The target is an exported protein from Halobacteriovorax marinus, a marine bacterium that preys on other bacteria; the sequence shown may be only one domain of it. The binder is a minibinder, a small helical protein of 63 residues. Every structure and every outcome described here was computed, not measured.

Target sequence: MRNYLLVFFFLISIPSQAIEVKDLIDSKIKMIYKLKSKSEKIKNIETLHEEVKKLKENSKLSDADFYIATDFLNALSPILTSKDYKKENCFNSKVELMSNFGIKEIEQLEKELPFGAKKGFILLSVLCR

The site is mostly helical. Its greasy centre is built from the target's Phe91, Val95, Met98, Ile106, Leu109, Phe121 and Ile122. Charges surround it: Lys87, Lys94, Lys118 and Arg129 are positive, while Glu88, Glu96, Glu105, Glu107 and Glu110 are negative. A good partner must therefore fill the centre and match the charges around it.

Starting binder: MSEKEKKTKEEKTKERLKGIFKGLEEIKKIADKDPDSVPEVLKTYSPEVVKLYNIMEKFEKEL

Co-folded model of the target and the binder:
């Protein structure tokens, strides 16, 4: 009588919970700020940008999440596409972000940037530092 | 205001803002190496640069 090997298939459970773009951005920014090296910060910002882009392209987002994703991507995509993080390009990127939101005075940054653009602006400053 | 004057005003605004961002980066570089000197260093910068520094400090504290 021969012994048979029993093969058990492990089902890998993929979380079915909806991911809010706001919470993804907030949690990832907190993690990025704790990283020790600039190269690790940059890599994780690039990864976060791709995650948000894929969510916008491949998911049915609420209106609020769609606008947050759009504003965040618009803030970061130009510099991340060029991958030129030199000071002049960084200054231009920050000024263009302000122009896109009709902001002409520094005092307006705190109160007039919507959530996604504000988070993008913060990460843009990290990329350029 | 003519179209040409409007364009020049926009360009002047953009150049002013770039100068303010340059000032912020200079201060942040100093702060990374010698944070205790920042209050004195801020006194050498324009009010706009100081305002931006304070706004960025607030943004970072919210994280």
């Amino acid at each position: 009588m021969r012994n048979y090997l029993l093969v058990f298939f492990f089902l890998i459970s993929i979380p079915s919970q909806a991911i809010e773009v706001k919470d993804l951005i907030d949690s990832k920014i907190k993690m990025i700020y704790k990283l020790k090296s600039k190269s690790e910060k940059i890599k994780n910002i690039e990864t976060l940008h791709e995650e948000v882009k894929k969510l916008k392209e491949n998911s049915k987002l609420s209106d609020a999440d769609f606008y947050i994703a759009t504003d965040f991507l618009n803030a970061l995509s130009p510099i991340l596409t060029s991958k030129d993080y030199k000071k002049e390009n960084c200054f231009n990127s920050k000024v263009e972000l302000m122009s896109n939101f009709g902001i002409k005075e520094i005092e307006q940054l705190e109160k007039e940037l919507p959530f996604g653009a504000k988070k993008g602006f913060i990460l843009l400053s990290v990329l350029c530092r | 205001m003519s179209e040409k004057e409007k364009k020049t005003k926009e360009e002047k605004t953009k150049e002013r803002l770039k100068g303010i961002f340059k000032g912020l980066e200079e201060i942040k570089k100093i702060a990374d190496k010698d944070p205790d000197s920042v209050p004195e260093v801020l006194k050498t910068y324009s009010p706009e640069v100081v305002k931006l520094y304070n706004i960025m400090e607030k943004f970072e504290k919210e994280l």

In the starting model, the binder's first and third helices made nearly all the contacts. Phe21 and Leu17 from helix 1 and Phe59 from helix 3 filled much of the greasy centre, with charged residues around them. Each trial below made its swaps together on the best design so far.

Trial 1 combined K14E, I55V and F59V. On helix 1, Lys14 lay against the target's Val95 and paired with its Glu96. On helix 3, Ile55 touched Ile106, and Phe59 covered Leu109, Glu110, Lys118, Phe121 and Ile122. The predicted effect was strongly negative, so the starting design stayed in place. Val59 now reached only the target's Ile122, and Glu14 lost the salt bridge. The likely reason is size: valine is too small to replace a phenylalanine that covered five residues.

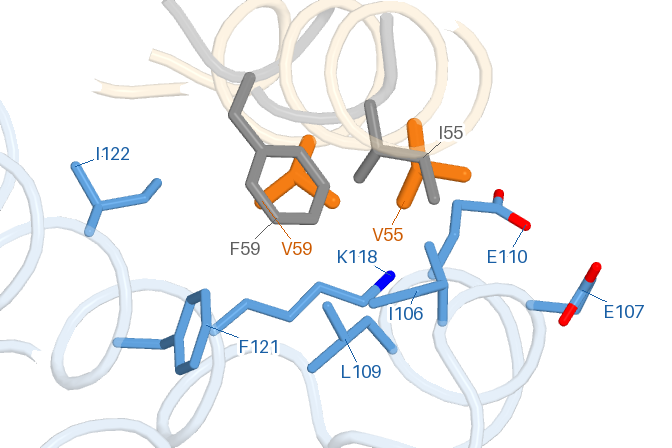
Swaps F59V and I55V near the target's Ile106, Leu109, Phe121 and Ile122, with the old side chains gray, the new ones orange and the target's residues blue. Here and below, any dashes link polar atoms that lie close in one sampled model; the text follows the consensus of the predictions, so the two can differ.

Trial 2 brought in R16W, E48K and L52W. Arg16 on helix 1 formed a hydrogen bond to the backbone of the target's Lys104 and a salt bridge with Glu105. Glu48 on helix 3 sat close to that same Glu105, like charge facing like, and Leu52 rested on Ile106. Predicted affinity was much lower, and the starting design was kept. The model of the new complex was too uncertain to read contacts from. Tryptophan cannot supply the positive charge that Arg16 offered Glu105, which may be part of the cost.

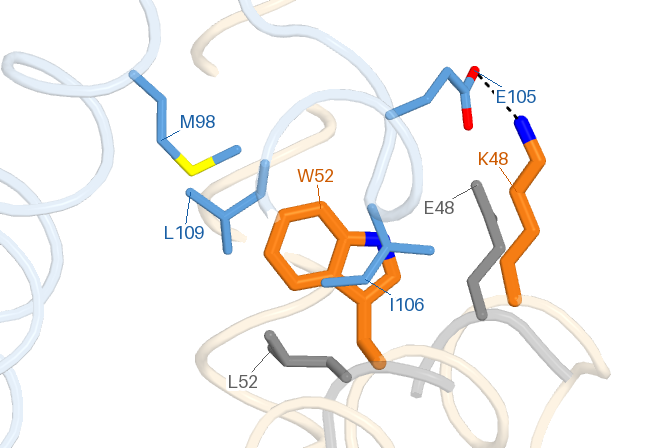
Swaps L52W and E48K beside the target's Met98, Glu105, Ile106 and Leu109.

Trial 3 tested K51A, F59S and E60K, all on helix 3. Lys51 paired with the target's Glu107, Phe59 held its broad greasy contact, and Glu60 touched Tyr33 and paired with Arg129. By the score the variant was far inferior, and nothing was carried forward. No trustworthy bound model emerged, so the loss cannot be traced to contacts. Serine is small and polar, a poor likely substitute for phenylalanine in a greasy pocket.

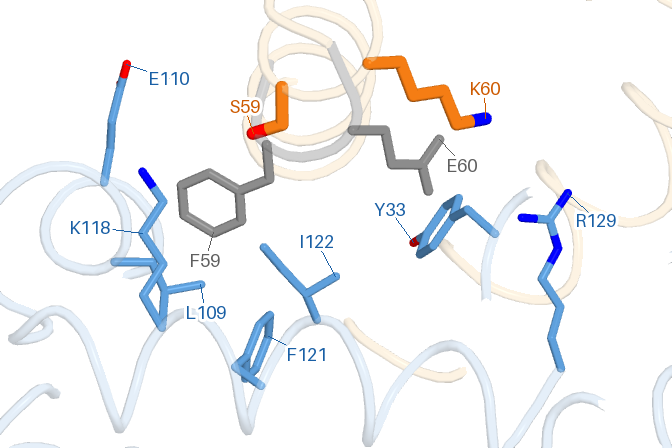
Swaps F59S and E60K, laid onto the earlier design's pose, near the target's Tyr33, Phe121, Ile122 and Arg129.

Trial 4 joined L17E on helix 1 with K51H and K58N on helix 3. Leu17 was set against the target's Met98 and Ile106, Lys51 paired with Glu107, and Lys58 paired with Glu110. Predicted affinity fell by a large margin, and the starting design remained the best. Again the modelled complex was too unsure to show new contacts. One probable cost is the placing of a charged glutamate where leucine had met greasy side chains.

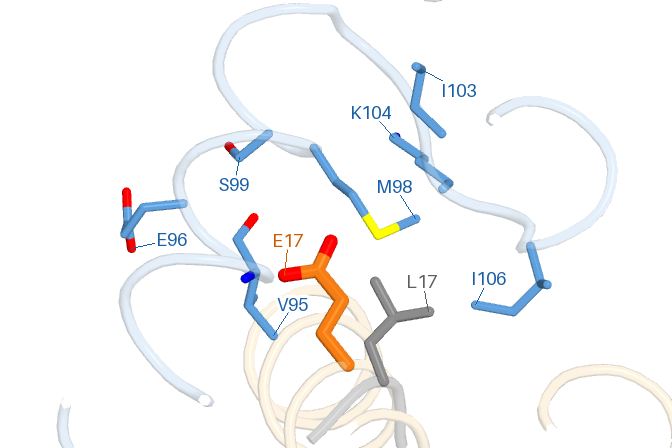
Swap L17E, laid onto the earlier design's pose, near the target's Val95, Met98, Ile103 and Ile106.

Trial 5 stayed on helix 1 with R16Q, L17I and F21Y. Arg16 held Lys104's backbone and Glu105, Leu17 lay on Met98 and Ile106, and Phe21 was surrounded by the target's Phe91, Lys94, Val95, Met98 and Phe121. The outcome was far worse than the best design so far, which stood unchanged. Gln16 found no lasting partner, Ile17 only grazed the target's Val95 and Ile103, and Tyr21 kept just Phe91 and Lys94. Tyrosine's added polar group probably suits this greasy spot less well, though the three swaps cannot be separated.

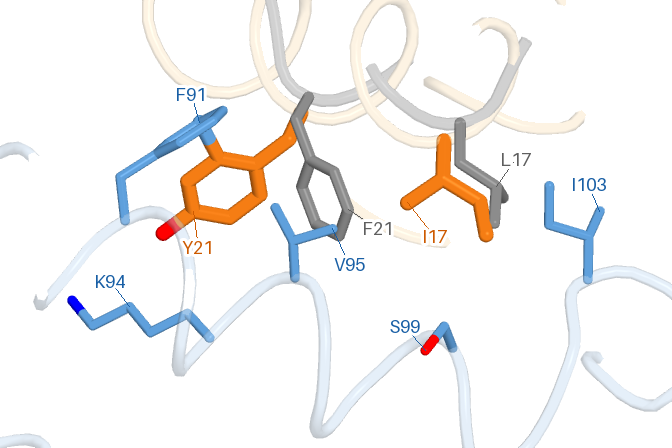
Swaps F21Y and L17I, with the old binder laid onto the new pose, near the target's Phe91, Lys94 and Val95.

Trial 6 changed the same region through R16A and F21E, and added L63I in the C-terminal loop. Arg16 and Phe21 had the contacts just described, while Leu63 touched the target's Ile29 and Tyr33. The predicted effect was negative, and large; the starting design carried on. The bound model was not dependable enough to give new contacts. Putting a charge in place of Phe21, among greasy residues, is a likely contributor.

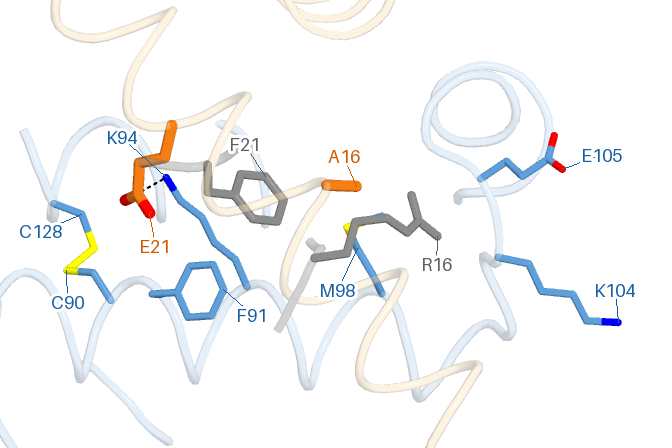
Swaps F21E and R16A near the target's Phe91, Lys94, Met98 and Glu105.

Trial 7 made K28L on helix 1, with M56E and F59W on helix 3. Lys28 lay along the target's Arg129 despite their like charges, Met56 touched Phe121, and Phe59 covered its usual five residues. This time the variant was superior by the score, and all three swaps were carried forward. Leu28 still touched Arg129, Glu56 paired with the target's Lys94 and hydrogen-bonded to Ser125, and Trp59 covered the same five residues as before. Glu56's new charge pairing may have helped, but the trial does not show which swap mattered.

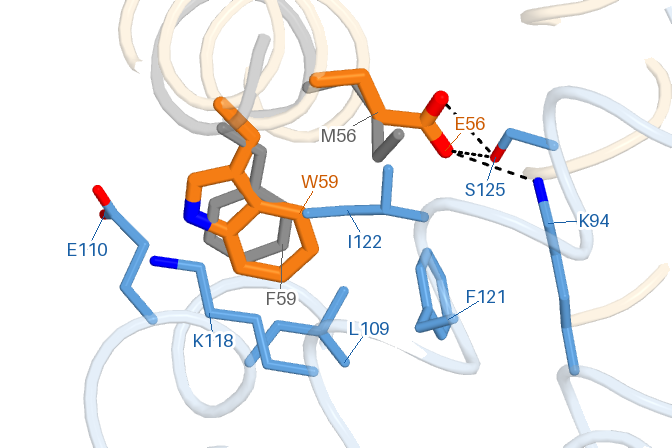
Swaps F59W and M56E near the target's Lys94, Leu109, Phe121, Ile122 and Ser125.

Trial 8 set F21A, E25A and E48L into this new best design. Phe21 sat among its five target residues, Glu25 touched Phe91 and paired with Lys87, and Glu48 was close to Glu105 and Glu107. Predicted affinity was lower, and the swaps were dropped. Ala21 made only slight contact with the target's Phe91 and Lys94, Ala25 kept Phe91 but not the salt bridge, and Leu48 just grazed Ile106 and Glu107. Alanine's small size at position 21 probably left the greasy centre underfilled.

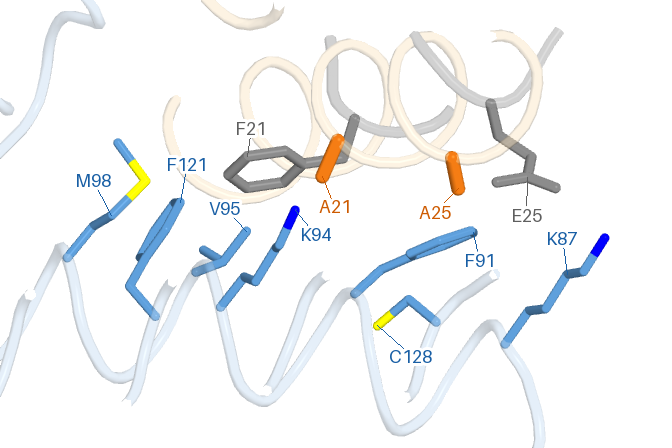
Swaps F21A and E25A near the target's Lys87, Phe91, Val95, Met98 and Phe121.

Trial 9 introduced E25I, K51F and L52F. Glu25 paired with the target's Lys87, Lys51 paired with Glu110 and touched Ile106 and Glu107, and Leu52 rested on Ile106. The result ranked below the best design so far, which was retained. Ile25 met Phe91, Ser125 and Cys128, Phe51 met Ile106, and Phe52 reached Ile106, Leu109 and Phe121. Greasy contact grew, yet two salt bridges vanished with the charged side chains, a plausible reason for the drop.

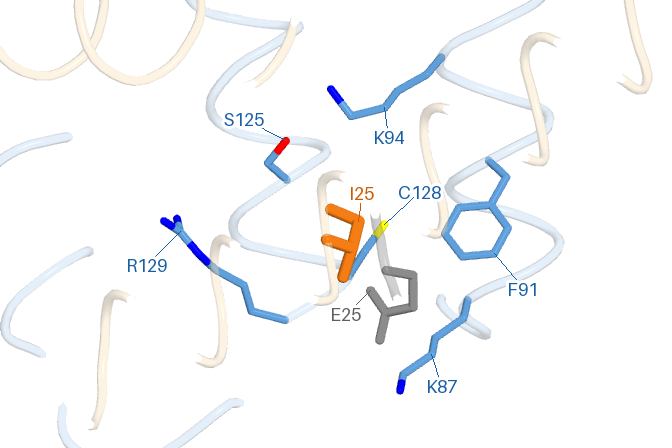
Swap E25I near the target's Lys87, Phe91, Ser125 and Cys128.

Trial 10 tried V49A, L52A and E56Q on helix 3. Val49 had no lasting contact with the target, Leu52 touched Ile106, and Glu56 held Lys94 and Ser125. Predicted affinity was essentially unchanged, so the best design so far was not replaced. Ala52 still touched the target's Ile106, and Gln56 kept the hydrogen bond to Ser125 while losing the pairing with Lys94. The preserved contacts may explain why so little changed.

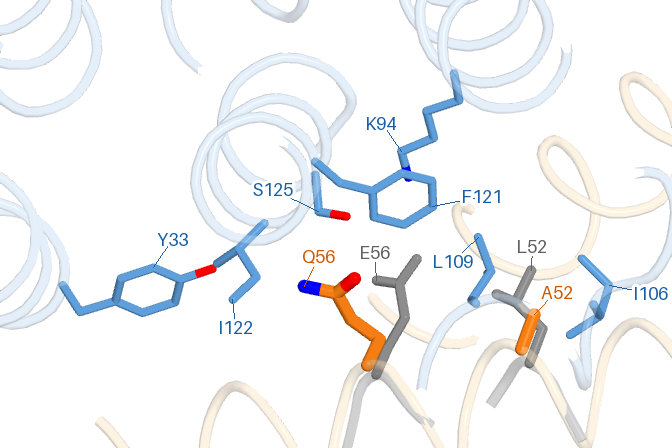
Swaps E56Q and L52A near the target's Lys94, Ile106, Phe121 and Ser125.

Trial 11 paired L52A with I20V and E56L. Ile20 on helix 1 and Leu52 on helix 3 both touched the target's Ile106, while Glu56 held Lys94 and Ser125. The score barely distinguished the variant from the best design so far, and that design stayed. Val20 and Ala52 kept Ile106, and Leu56 turned to Ile122 and Ser125. New greasy contact may have offset the lost charge pairing at position 56.

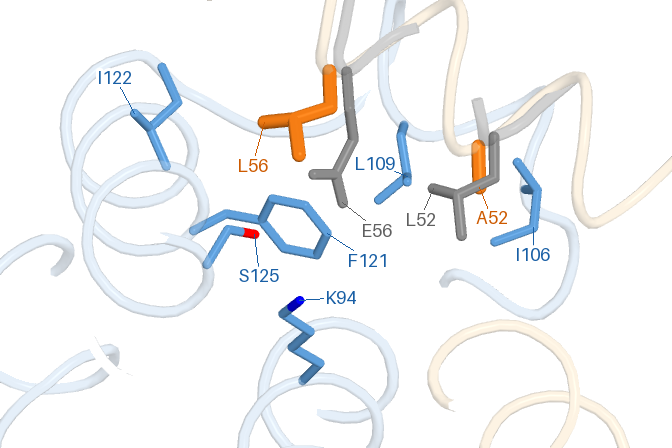
Swaps E56L and L52A near the target's Lys94, Ile106, Ile122 and Ser125.

Trial 12 placed I20A, K22E and E25D along helix 1. Ile20 touched the target's Ile106, Lys22 lay on Phe91, and Glu25 touched Phe91 and paired with Lys87. The predicted effect was positive, and this variant became the best design so far. Ala20 lost its lasting contact, Glu22 stayed on Phe91, and Asp25 kept both Phe91 and the Lys87 salt bridge. These contacts do not explain the gain, and the trial cannot assign it to one swap.

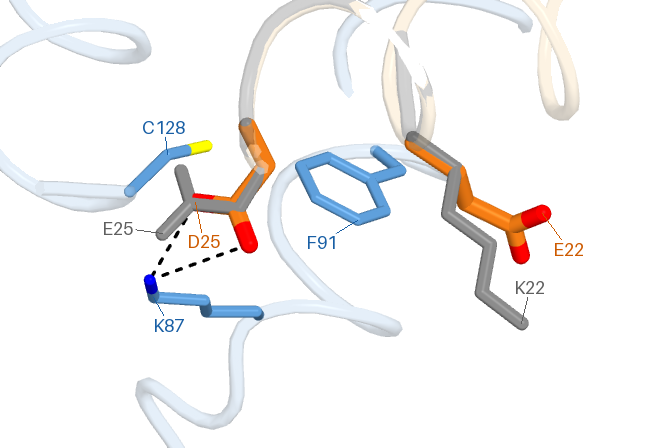
Swaps E25D and K22E near the target's Lys87, Phe91 and Cys128.

Trial 13 used E10D, K51E and L52A. Glu10 on helix 1 only brushed the target's Ser99, Lys51 lay on Glu107, and Leu52 on Ile106. Predicted affinity was about level, and the best design so far was kept. Asp10 brushed Lys104, Glu51 touched Ile106 and Glu107, and Ala52 held on to Ile106. A negative residue beside Glu107 would ordinarily look unfavorable, and the contacts do not settle why no penalty appeared.

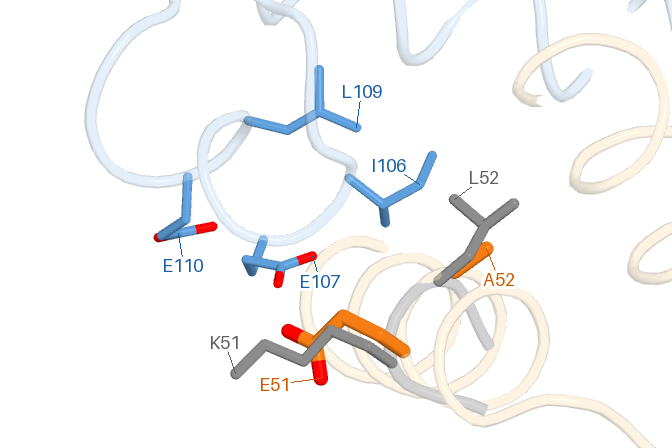
Swaps K51E and L52A near the target's Ile106, Glu107, Leu109 and Glu110.

Trial 14 put in E22L, L52F and E60W. Glu22 lay on the target's Phe91, Leu52 on Ile106, and Glu60 on Tyr33. The variant was inferior by the score, and its swaps went no further. Leu22 kept Phe91, Phe52 touched Ile106 and Leu109, and Trp60 spread over Ile29, Tyr33, Ile122 and Val126. Those added contacts do not explain the loss; elsewhere, Lys18 gave up its salt bridge with Glu88.

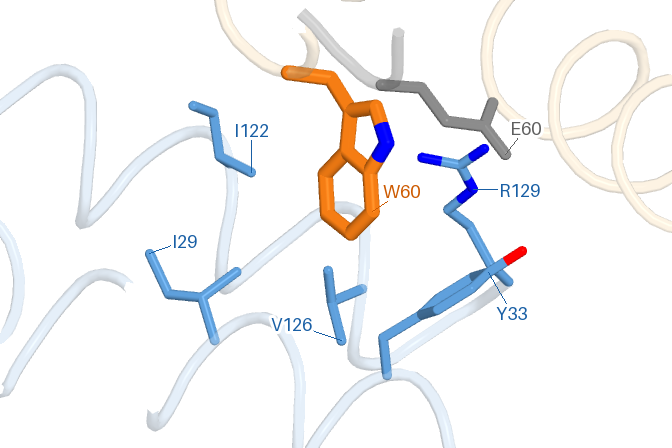
Swap E60W near the target's Ile29, Tyr33, Ile122 and Val126.

Trial 15 assembled L52I, E56R and E62L on helix 3. Leu52 touched the target's Ile106, Glu56 held Lys94 and Ser125, and Glu62 paired with Lys118. Predicted affinity was far lower, leaving the best design so far in place. Ile52 moved to Leu109, Arg56 met Tyr33 and Phe121 but came close to Arg129, and Leu62 had only faint contact with Asp26, Lys118 and Lys119. Replacing two negative charges near positive target residues is a likely cause.

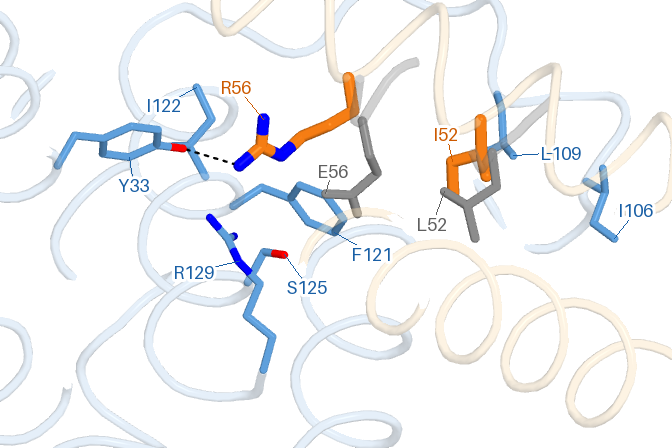
Swaps E56R and L52I near the target's Tyr33, Leu109, Phe121 and Arg129.

Trial 16 returned to helix 1 with K14Y, K18S and F21M. Lys14 touched the target's Val95 and paired with Glu96, Lys18 paired with Glu88, and Phe21 filled its greasy pocket. The outcome was nearly even, and the best design so far held its place. Tyr14 kept Val95 and hydrogen-bonded to Asn92, Ser18 touched Phe91, and Met21 retained Phe91, Lys94, Met98 and Phe121. Methionine is also large and nonpolar, which may be why the pocket tolerated it.

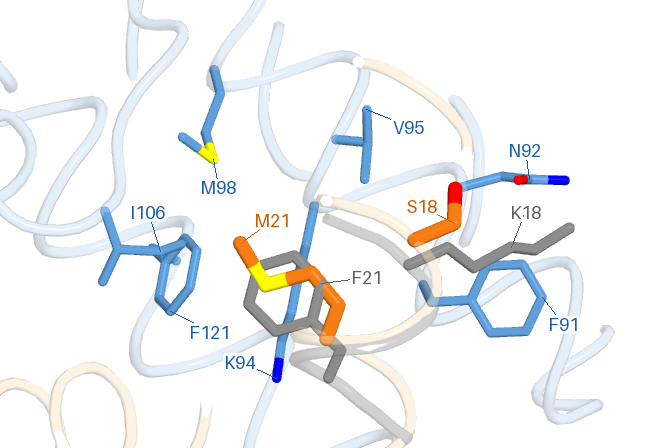
Swaps F21M and K18S near the target's Phe91, Lys94, Met98 and Phe121.

Trial 17 combined E48R, E56R and K58M. Glu48 touched the target's Ile106 close to Glu105, Glu56 held Lys94 and Ser125, and Lys58 paired with Glu110. The predicted effect was heavily negative, and no swap was kept. Arg48 stayed on Ile106, Arg56 hydrogen-bonded to Tyr33 near the like-charged Arg129, and Met58 touched Glu110 without a salt bridge. Lost charge pairing at positions 56 and 58 probably contributed.

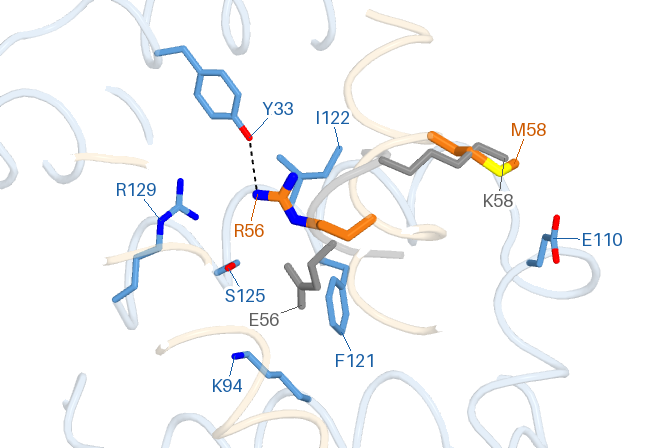
Swaps E56R and K58M near the target's Lys94, Glu110, Ser125 and Arg129.

Trial 18 made E22K, D25E and L28K on helix 1. Glu22 lay on the target's Phe91, Asp25 touched Phe91 and paired with Lys87, and Leu28 rested on Arg129. By the score, there was little to choose between the two designs, and the best design so far stayed. Lys22 kept Phe91, Glu25 kept both of its partners, and Lys28 still lay on Arg129 despite the like charge. With those contacts retained, a near-even result is understandable.

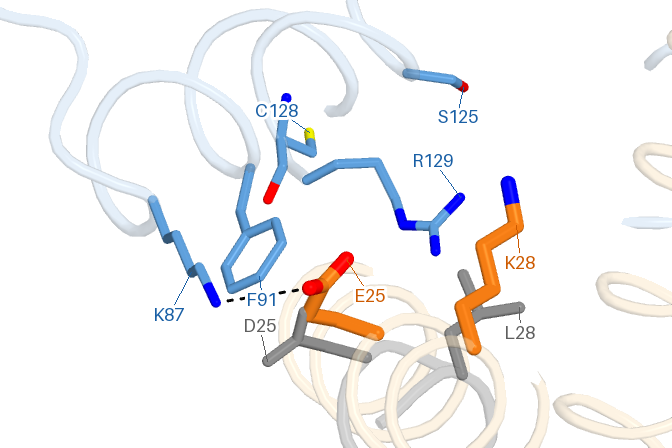
Swaps D25E and L28K near the target's Lys87, Phe91 and Arg129.

The overall best was the design from trial 12, which ranked better than the start. It carries I20A, K22E, E25D, K28L, M56E and F59W.

Final binder: MSEKEKKTKEEKTKERLKGAFEGLDEILKIADKDPDSVPEVLKTYSPEVVKLYNIEEKWEKEL

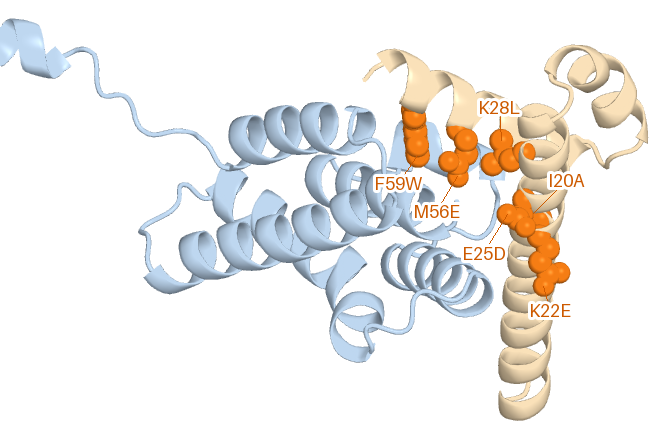
The whole final complex, with the target pale blue, the binder pale orange and the side chains that differ from the start shown as orange spheres.

What does this target want from a binder? The predictions favor filling its greasy centre from both helices. Position 59 calls for a large aromatic: phenylalanine and tryptophan served in the leading designs, whereas the variants with valine or serine fell far behind. Position 21 favors a large nonpolar side chain. Phenylalanine or methionine looked suitable, while alanine, tyrosine and glutamate all appeared in weaker variants. Leucine at 17 is the safer choice, as variants with isoleucine or glutamate there did much worse.

Charge comes next. Arg16, facing the target's Glu105 and the backbone of Lys104, is worth keeping, since every variant without it dropped sharply. An acid at 25 suits Lys87, and either aspartate or glutamate served. Position 56 accepted glutamate, glutamine or leucine, but both variants with arginine fared badly, so a positive charge near Lys94 and Arg129 is best avoided. Lys58, opposite Glu110, also looks worth keeping. All these losses came in combined trials, so each residue's share is uncertain.

Bulk is not always better. At 52, alanine was tolerated repeatedly, while the variants with phenylalanine or tryptophan were weaker. Tryptophan at 60 gained contacts, but its variant still ranked lower. The predictions favor a well-filled centre, matched charges around it and restraint elsewhere; whether any of these designs truly binds remains unknown.